The binder in this story covers a helical patch near the C-terminus of peptide deformylase from Desulfovibrionales, a surface where greasy side chains sit among lysines and arginines. All structures and binding effects here are computed, and none has been checked by experiment.

Target sequence: MRLEILKYPEASLNEVCTRVEEVTPELKEAIDNMIETMYDDDGVGLAAPQVGLQKRLIVIDPSGPKERTALQVIINPEIIASEGKVDSEESCLSCPSFRCVIKRSEKVTVTGQDIDGNDIKIEADEFLAIVLQHEIDHLDGTLIVNRVGRLKRAMYDKKIKKWQKSTGK

Starting binder, a 75-residue minibinder: NKFLNMDFGGMSDEELKEALREEIREPVALGIGEDEKMDEEEIDEFVDFMFENYSRKELILAAEEFAEMIEEKLQ

At the start, the binder's L30, F46, M50, A62 and F66 gather around the target's hydrophobic L151, A154 and M155. Its E36, E45 and E65 pair with the target's K152, K158 and R150. Every substitution below is in the binder.

Is binding predicted to survive F49L, L61M and E72I intact?

Result: No, it weakens sharply, with no reliable pose. In the starting design, F49 in helix 2 lies against the target's D157, K158 and K161, while in helix 3, L61 touches R150 and E72 grazes K103. Leucine may cover the long lysine stems less well than a ring, though any of these substitutions could be responsible.

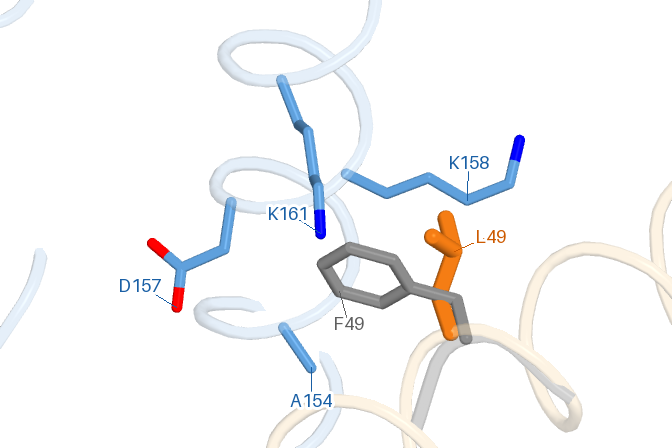
F49L on the earlier pose, with the old side chain gray, the new one orange and target residues A154, D157, K158 and K161 blue. Only one of the repeated predictions is pictured each time, with dashes for its possible hydrogen bonds; the text goes by what most predictions agree on, which may be fewer bonds.

Does E36G with N53S and A62I enhance predicted affinity?

Result: Yes, and this variant becomes the current lead. I62 keeps alanine's contacts with the target's R150 and L151, plausibly filling the space better. The binder's I32 replaces L30 against L151. The gain comes despite losing loop residue E36's salt bridge to K152 and N53's hydrogen bond to K161.

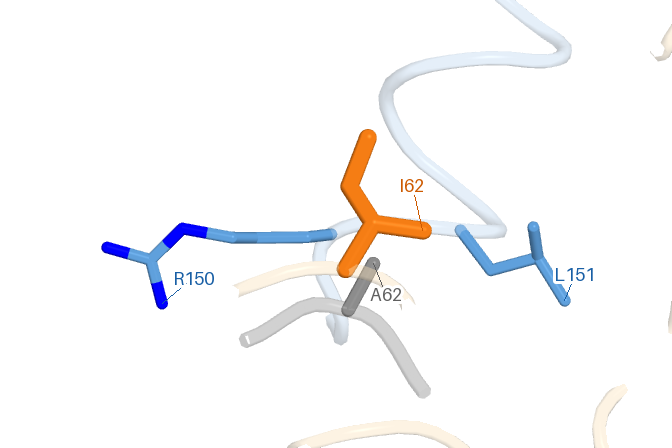
A62I beside the target's R150 and L151.

How do F46W, Y54L and L61W affect modelled binding?

Result: Very unfavourably, leaving no dependable pose. The lead's F46, in helix 2, nestles against the target's L151, A154, M155 and K158, where tryptophan may be too large. Loop residue Y54 rests on A154 and hydrogen-bonds to D157, a bond leucine cannot make. W61 also adds bulk near R150.

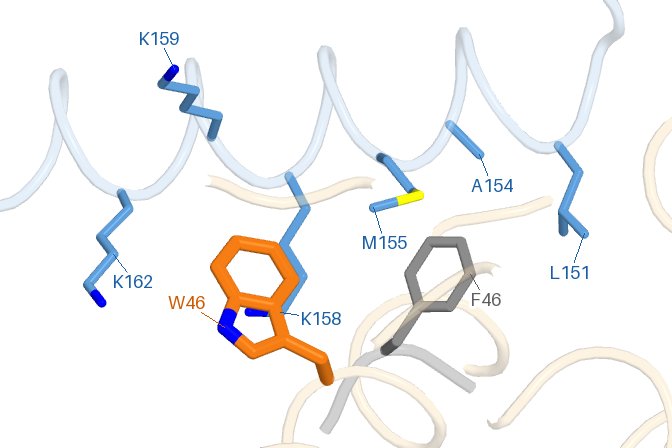
F46W on the earlier pose, with the target's L151, A154, M155, K158, K159 and K162.

Does predicted binding hold up under M38L and E40D?

Result: Yes, essentially unchanged, so the current lead stays. Loop residue 38 gains a contact with the target's M155, but this brings no evident benefit. Position 40, in helix 2, makes no lasting target contact with either acid.

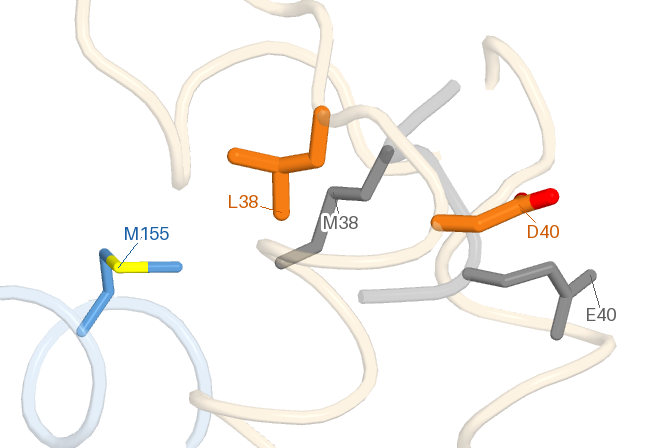
M38L and E40D, with the target's M155.

Is the F49L, I62Y, E65Q variant expected to bind more tightly than the current lead?

Result: No, far less tightly, and no convincing pose emerges. The F49 ring is again removed, and tyrosine may crowd I62's place by the target's R150 and L151. E65, in helix 3, holds R150 through packing, a backbone hydrogen bond and a salt bridge. Neutral glutamine cannot supply that charge pairing.

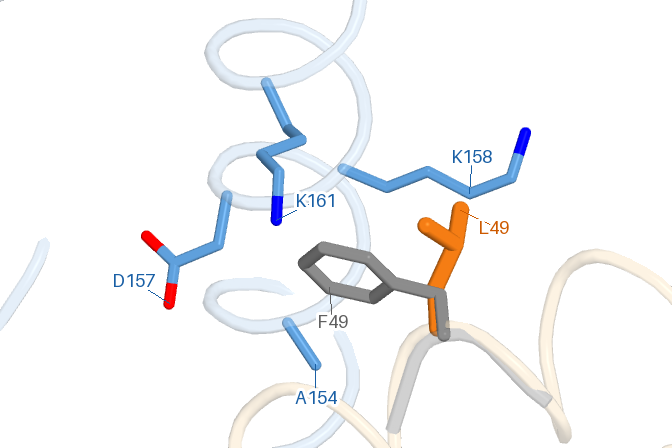
F49L on the earlier pose, with the target's A154, D157, K158 and K161.

What is the computed effect of I32Q, F49E and L61V?

Result: Binding suffers badly, and the pose becomes uncertain. Glutamine puts a polar group where loop residue I32 covers the target's L151 and M155, and valine shortens the side chain beside R150. E49 might seem a match for K158 and K161, but it sacrifices the ring and brings negative charge near D157.

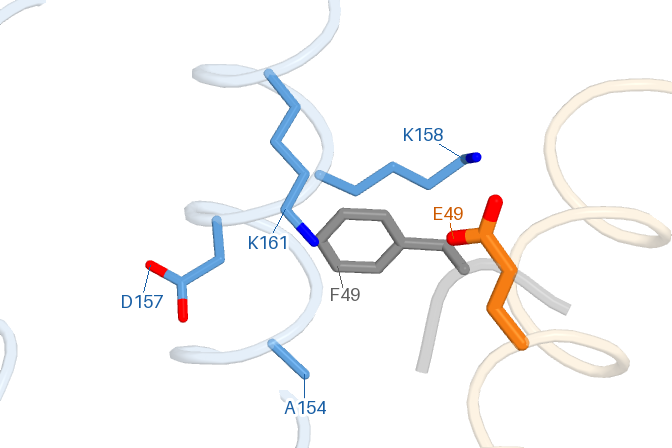
F49E with the target's A154, D157, K158 and K161.

Does modelled binding withstand I32R, F46I and I62L?

Result: No, it falls steeply, with no trustworthy pose. Arginine brings charge to I32's greasy contact with L151 and M155, on an already positive target helix. The other substitutions stay hydrophobic but change shape, and the branching of I46 may fit poorly. Their separate effects are unknown.

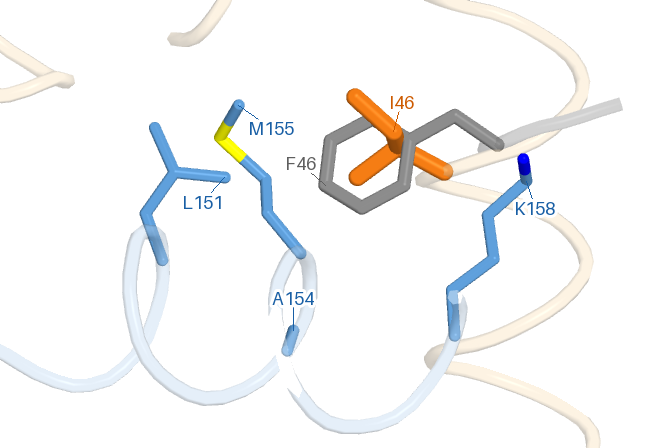
F46I with the target's L151, A154, M155 and K158.

Do E52M, I62A and M69Q raise predicted affinity?

Result: No, they lower it. A62 still touches the target's R150 but no longer L151, and the binder's F46 loses K158. Position 52 stays clear of the target, and Q69 only brushes G149. Thinner hydrophobic packing is a reasonable, if unproven, explanation.

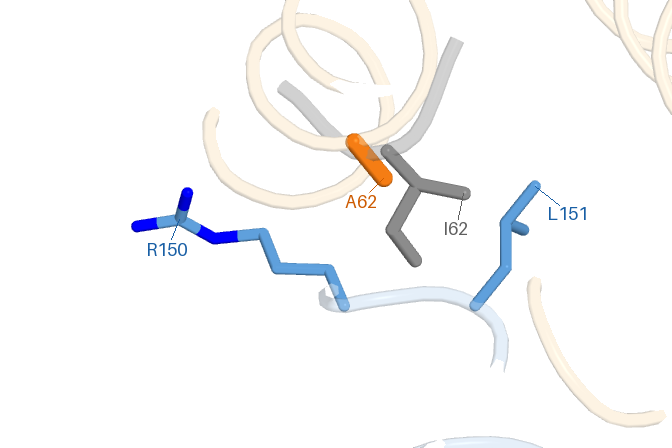
I62A beside the target's R150 and L151.

What do Y54V, I62R and F66Y do to expected binding?

Result: They damage it severely, and no pose is credible. Valine cannot keep Y54's hydrogen bond to the target's D157. Arginine at 62 would put positive charge beside R150, and Y66 adds a hydroxyl to a helix 3 ring that rests on L151. Each is a plausible liability.

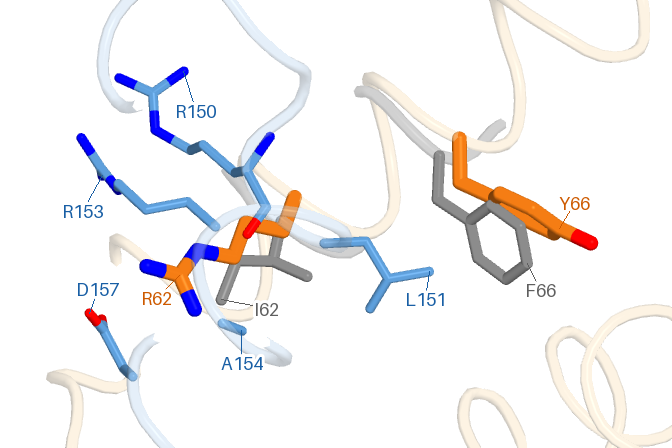
I62R and F66Y on the earlier pose, with the target's R150, L151, R153, A154 and D157.

Does predicted binding come through V28F and F46L intact?

Result: Yes, and it improves, giving a new lead. V28 in helix 1 had no lasting target contact, whereas F28 reaches L151 and M155. The smaller L46 keeps M155 and K158 but gives up L151 and A154. The binder's I32 leaves the patch, and its D35 pairs with K152. The substitutions may be complementary, with one ring arriving as another departs.

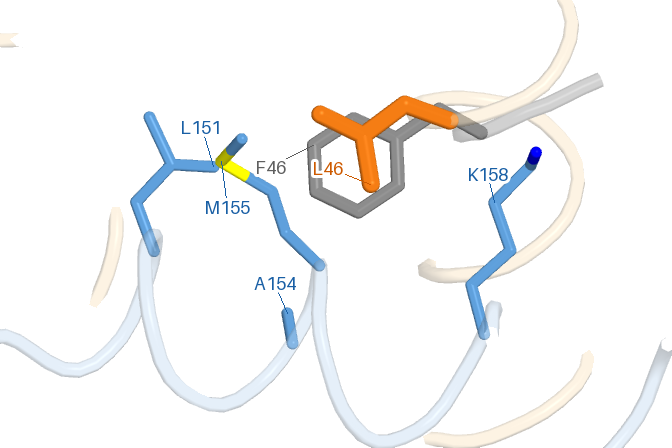
F46L with the target's L151, A154, M155 and K158.

Does the I24F, Y54H, I62W variant have higher computed affinity?

Result: No, it is greatly diminished, without a settled pose. I24 in helix 1 and I62 both touch the target's L151 in the lead, so large rings at both may overfill the site. Histidine can hydrogen-bond, but may not reach D157 as Y54 does.

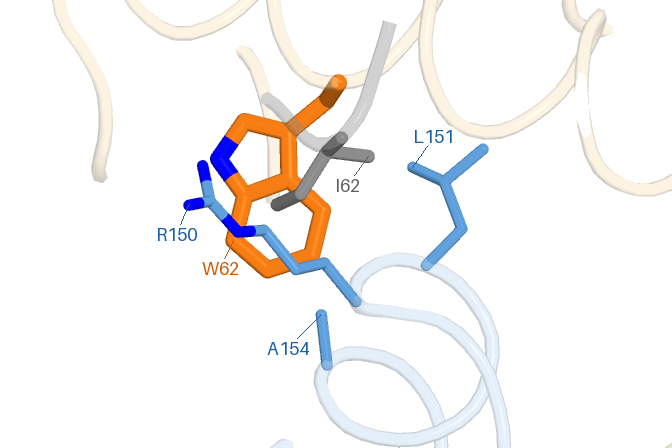
I62W with the target's R150, L151 and A154.

How does modelled binding respond to P27I, G36E and F51M?

Result: Favourably, and all three are carried forward. Unlike the proline it replaces, I27 packs against the target's L151, and it may also steady helix 1. The restored E36 now leans on M155, while position 51 stays off the interface. Elsewhere, L46 gains A154, but F28 loses M155, M50 loses L151 and L61 loses R150. Extra cover from I27 and E36 could explain the net gain.

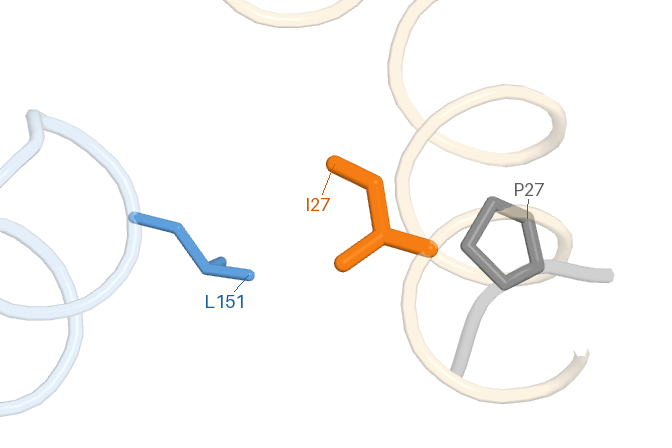
P27I beside the target's L151, with the old binder laid onto the new pose.

Is binding expected to survive R21K, E23T and K57E intact?

Result: No, it weakens. Positions 21 and 23 in helix 1 and 57 in helix 3 make no persistent target contact before or after, so the contacts do not explain the drop.

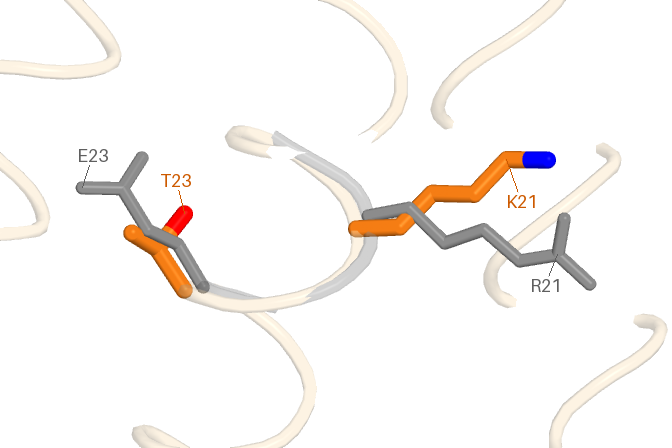
R21K and E23T, with no target residue near enough to draw.

Do S53N and M69D enhance predicted affinity?

Result: No, it is comparable, and the current lead stands. Serine and asparagine at 53, in helix 2, both just skim the target's K161, and neither residue at 69 engages the target. The binder's E45 loses its salt bridge to K158 at little apparent cost.

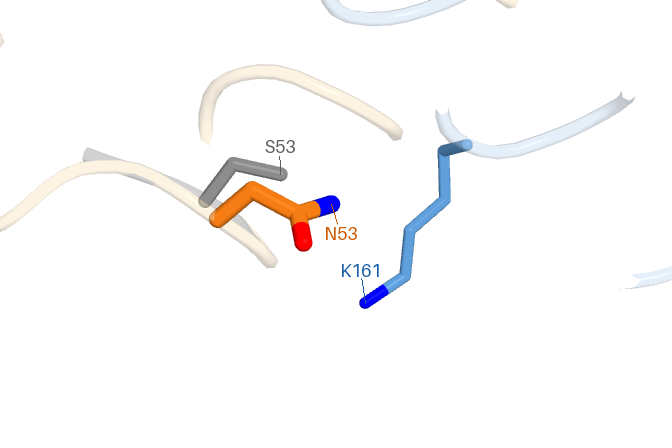
S53N beside the target's K161.

What is the computed effect of I24Y, E45K and E65V?

Result: Strongly unfavourable, with no well-defined pose. Tyrosine enlarges I24's contact point on the target's L151. K45 turns a salt bridge with K158 into likely repulsion, and V65 cannot reproduce glutamate's hydrogen bond to the R150 backbone.

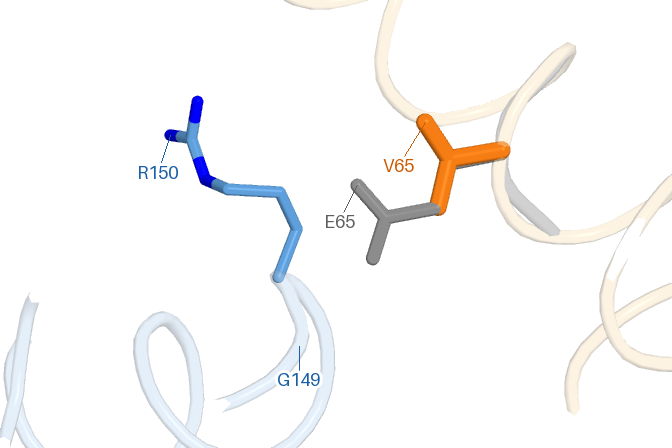
E65V on the earlier pose, with the target's G149 and R150.

Does modelled binding tolerate M51L, E58G and I62A?

Result: Yes, it is about the same, and the lead is kept. Position 51 remains off the interface, and 58 in helix 3 grazes the target's R150 either way. F28 gains M155, L61 gains R150 and E65 gains G149. In this lead I62 packs only against R150, as A62 does, which may be why shrinking it seems harmless here.

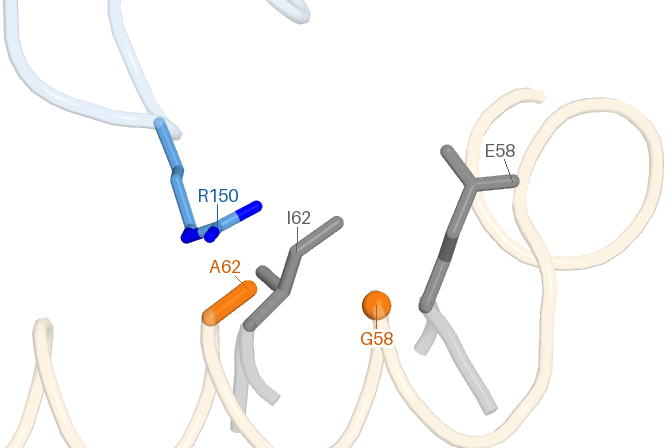
I62A and E58G with the target's R150.

Is the F28V, E52L, E58R variant predicted to bind better?

Result: No, far worse. V28 loses the ring's contact with the target's L151, and L52 loses a faint touch on K161. R58 forms a salt bridge with D157 but sits near the positive R150 and R153. Lost packing and repulsion probably outweigh that bridge, along with the binder's new M38 contact on L151 and its E65 salt bridge to R150.

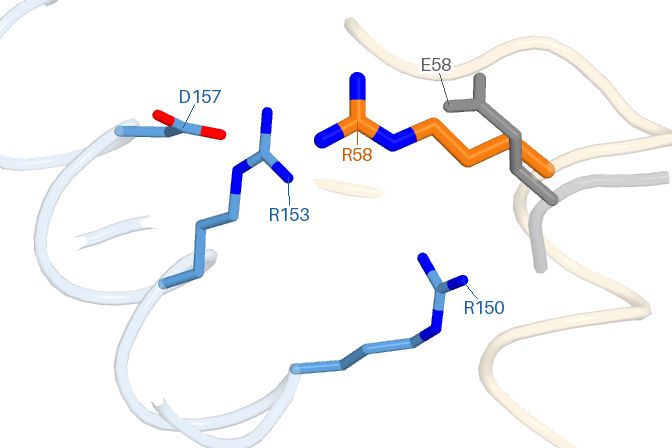
E58R with the target's R150, R153 and D157.

The best design overall is the lead from round 12, which differs from the start by P27I, V28F, F46L, F51M, N53S and A62I. It is predicted to bind far better than the start, with a confidently modelled interface.

Final sequence: NKFLNMDFGGMSDEELKEALREEIREIFALGIGEDEKMDEEEIDELVDFMMESYSRKELILIAEEFAEMIEEKLQ

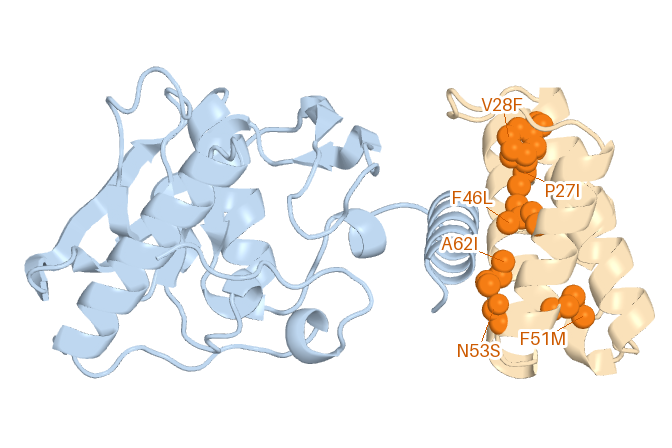
The final complex, with the target pale blue, the binder pale orange and side chains that differ from the start as orange spheres.

The predictions favor close hydrophobic cover of the target's L151, here from the binder's I24, I27, F28 and F66. Next to it, L46 and M50 cover A154, while L46, M38 and E36 rest on M155. Along the charged edge, they favor a phenylalanine at 49 against K158 and K161, a tyrosine at 54 bonding to D157, and glutamates at 45 and 65 facing K158 and R150. Position 62 suits a modest hydrophobic residue, with isoleucine or, in some settings, alanine.

Substitutions always came in groups, so these preferences are inferences. Still, every variant that replaced F49, Y54 or E65 fared far worse in the models. The predictions also argue against large rings at 24 and 62, tryptophan or isoleucine at 46, and new positive charge near the target's R150, R153 and K158.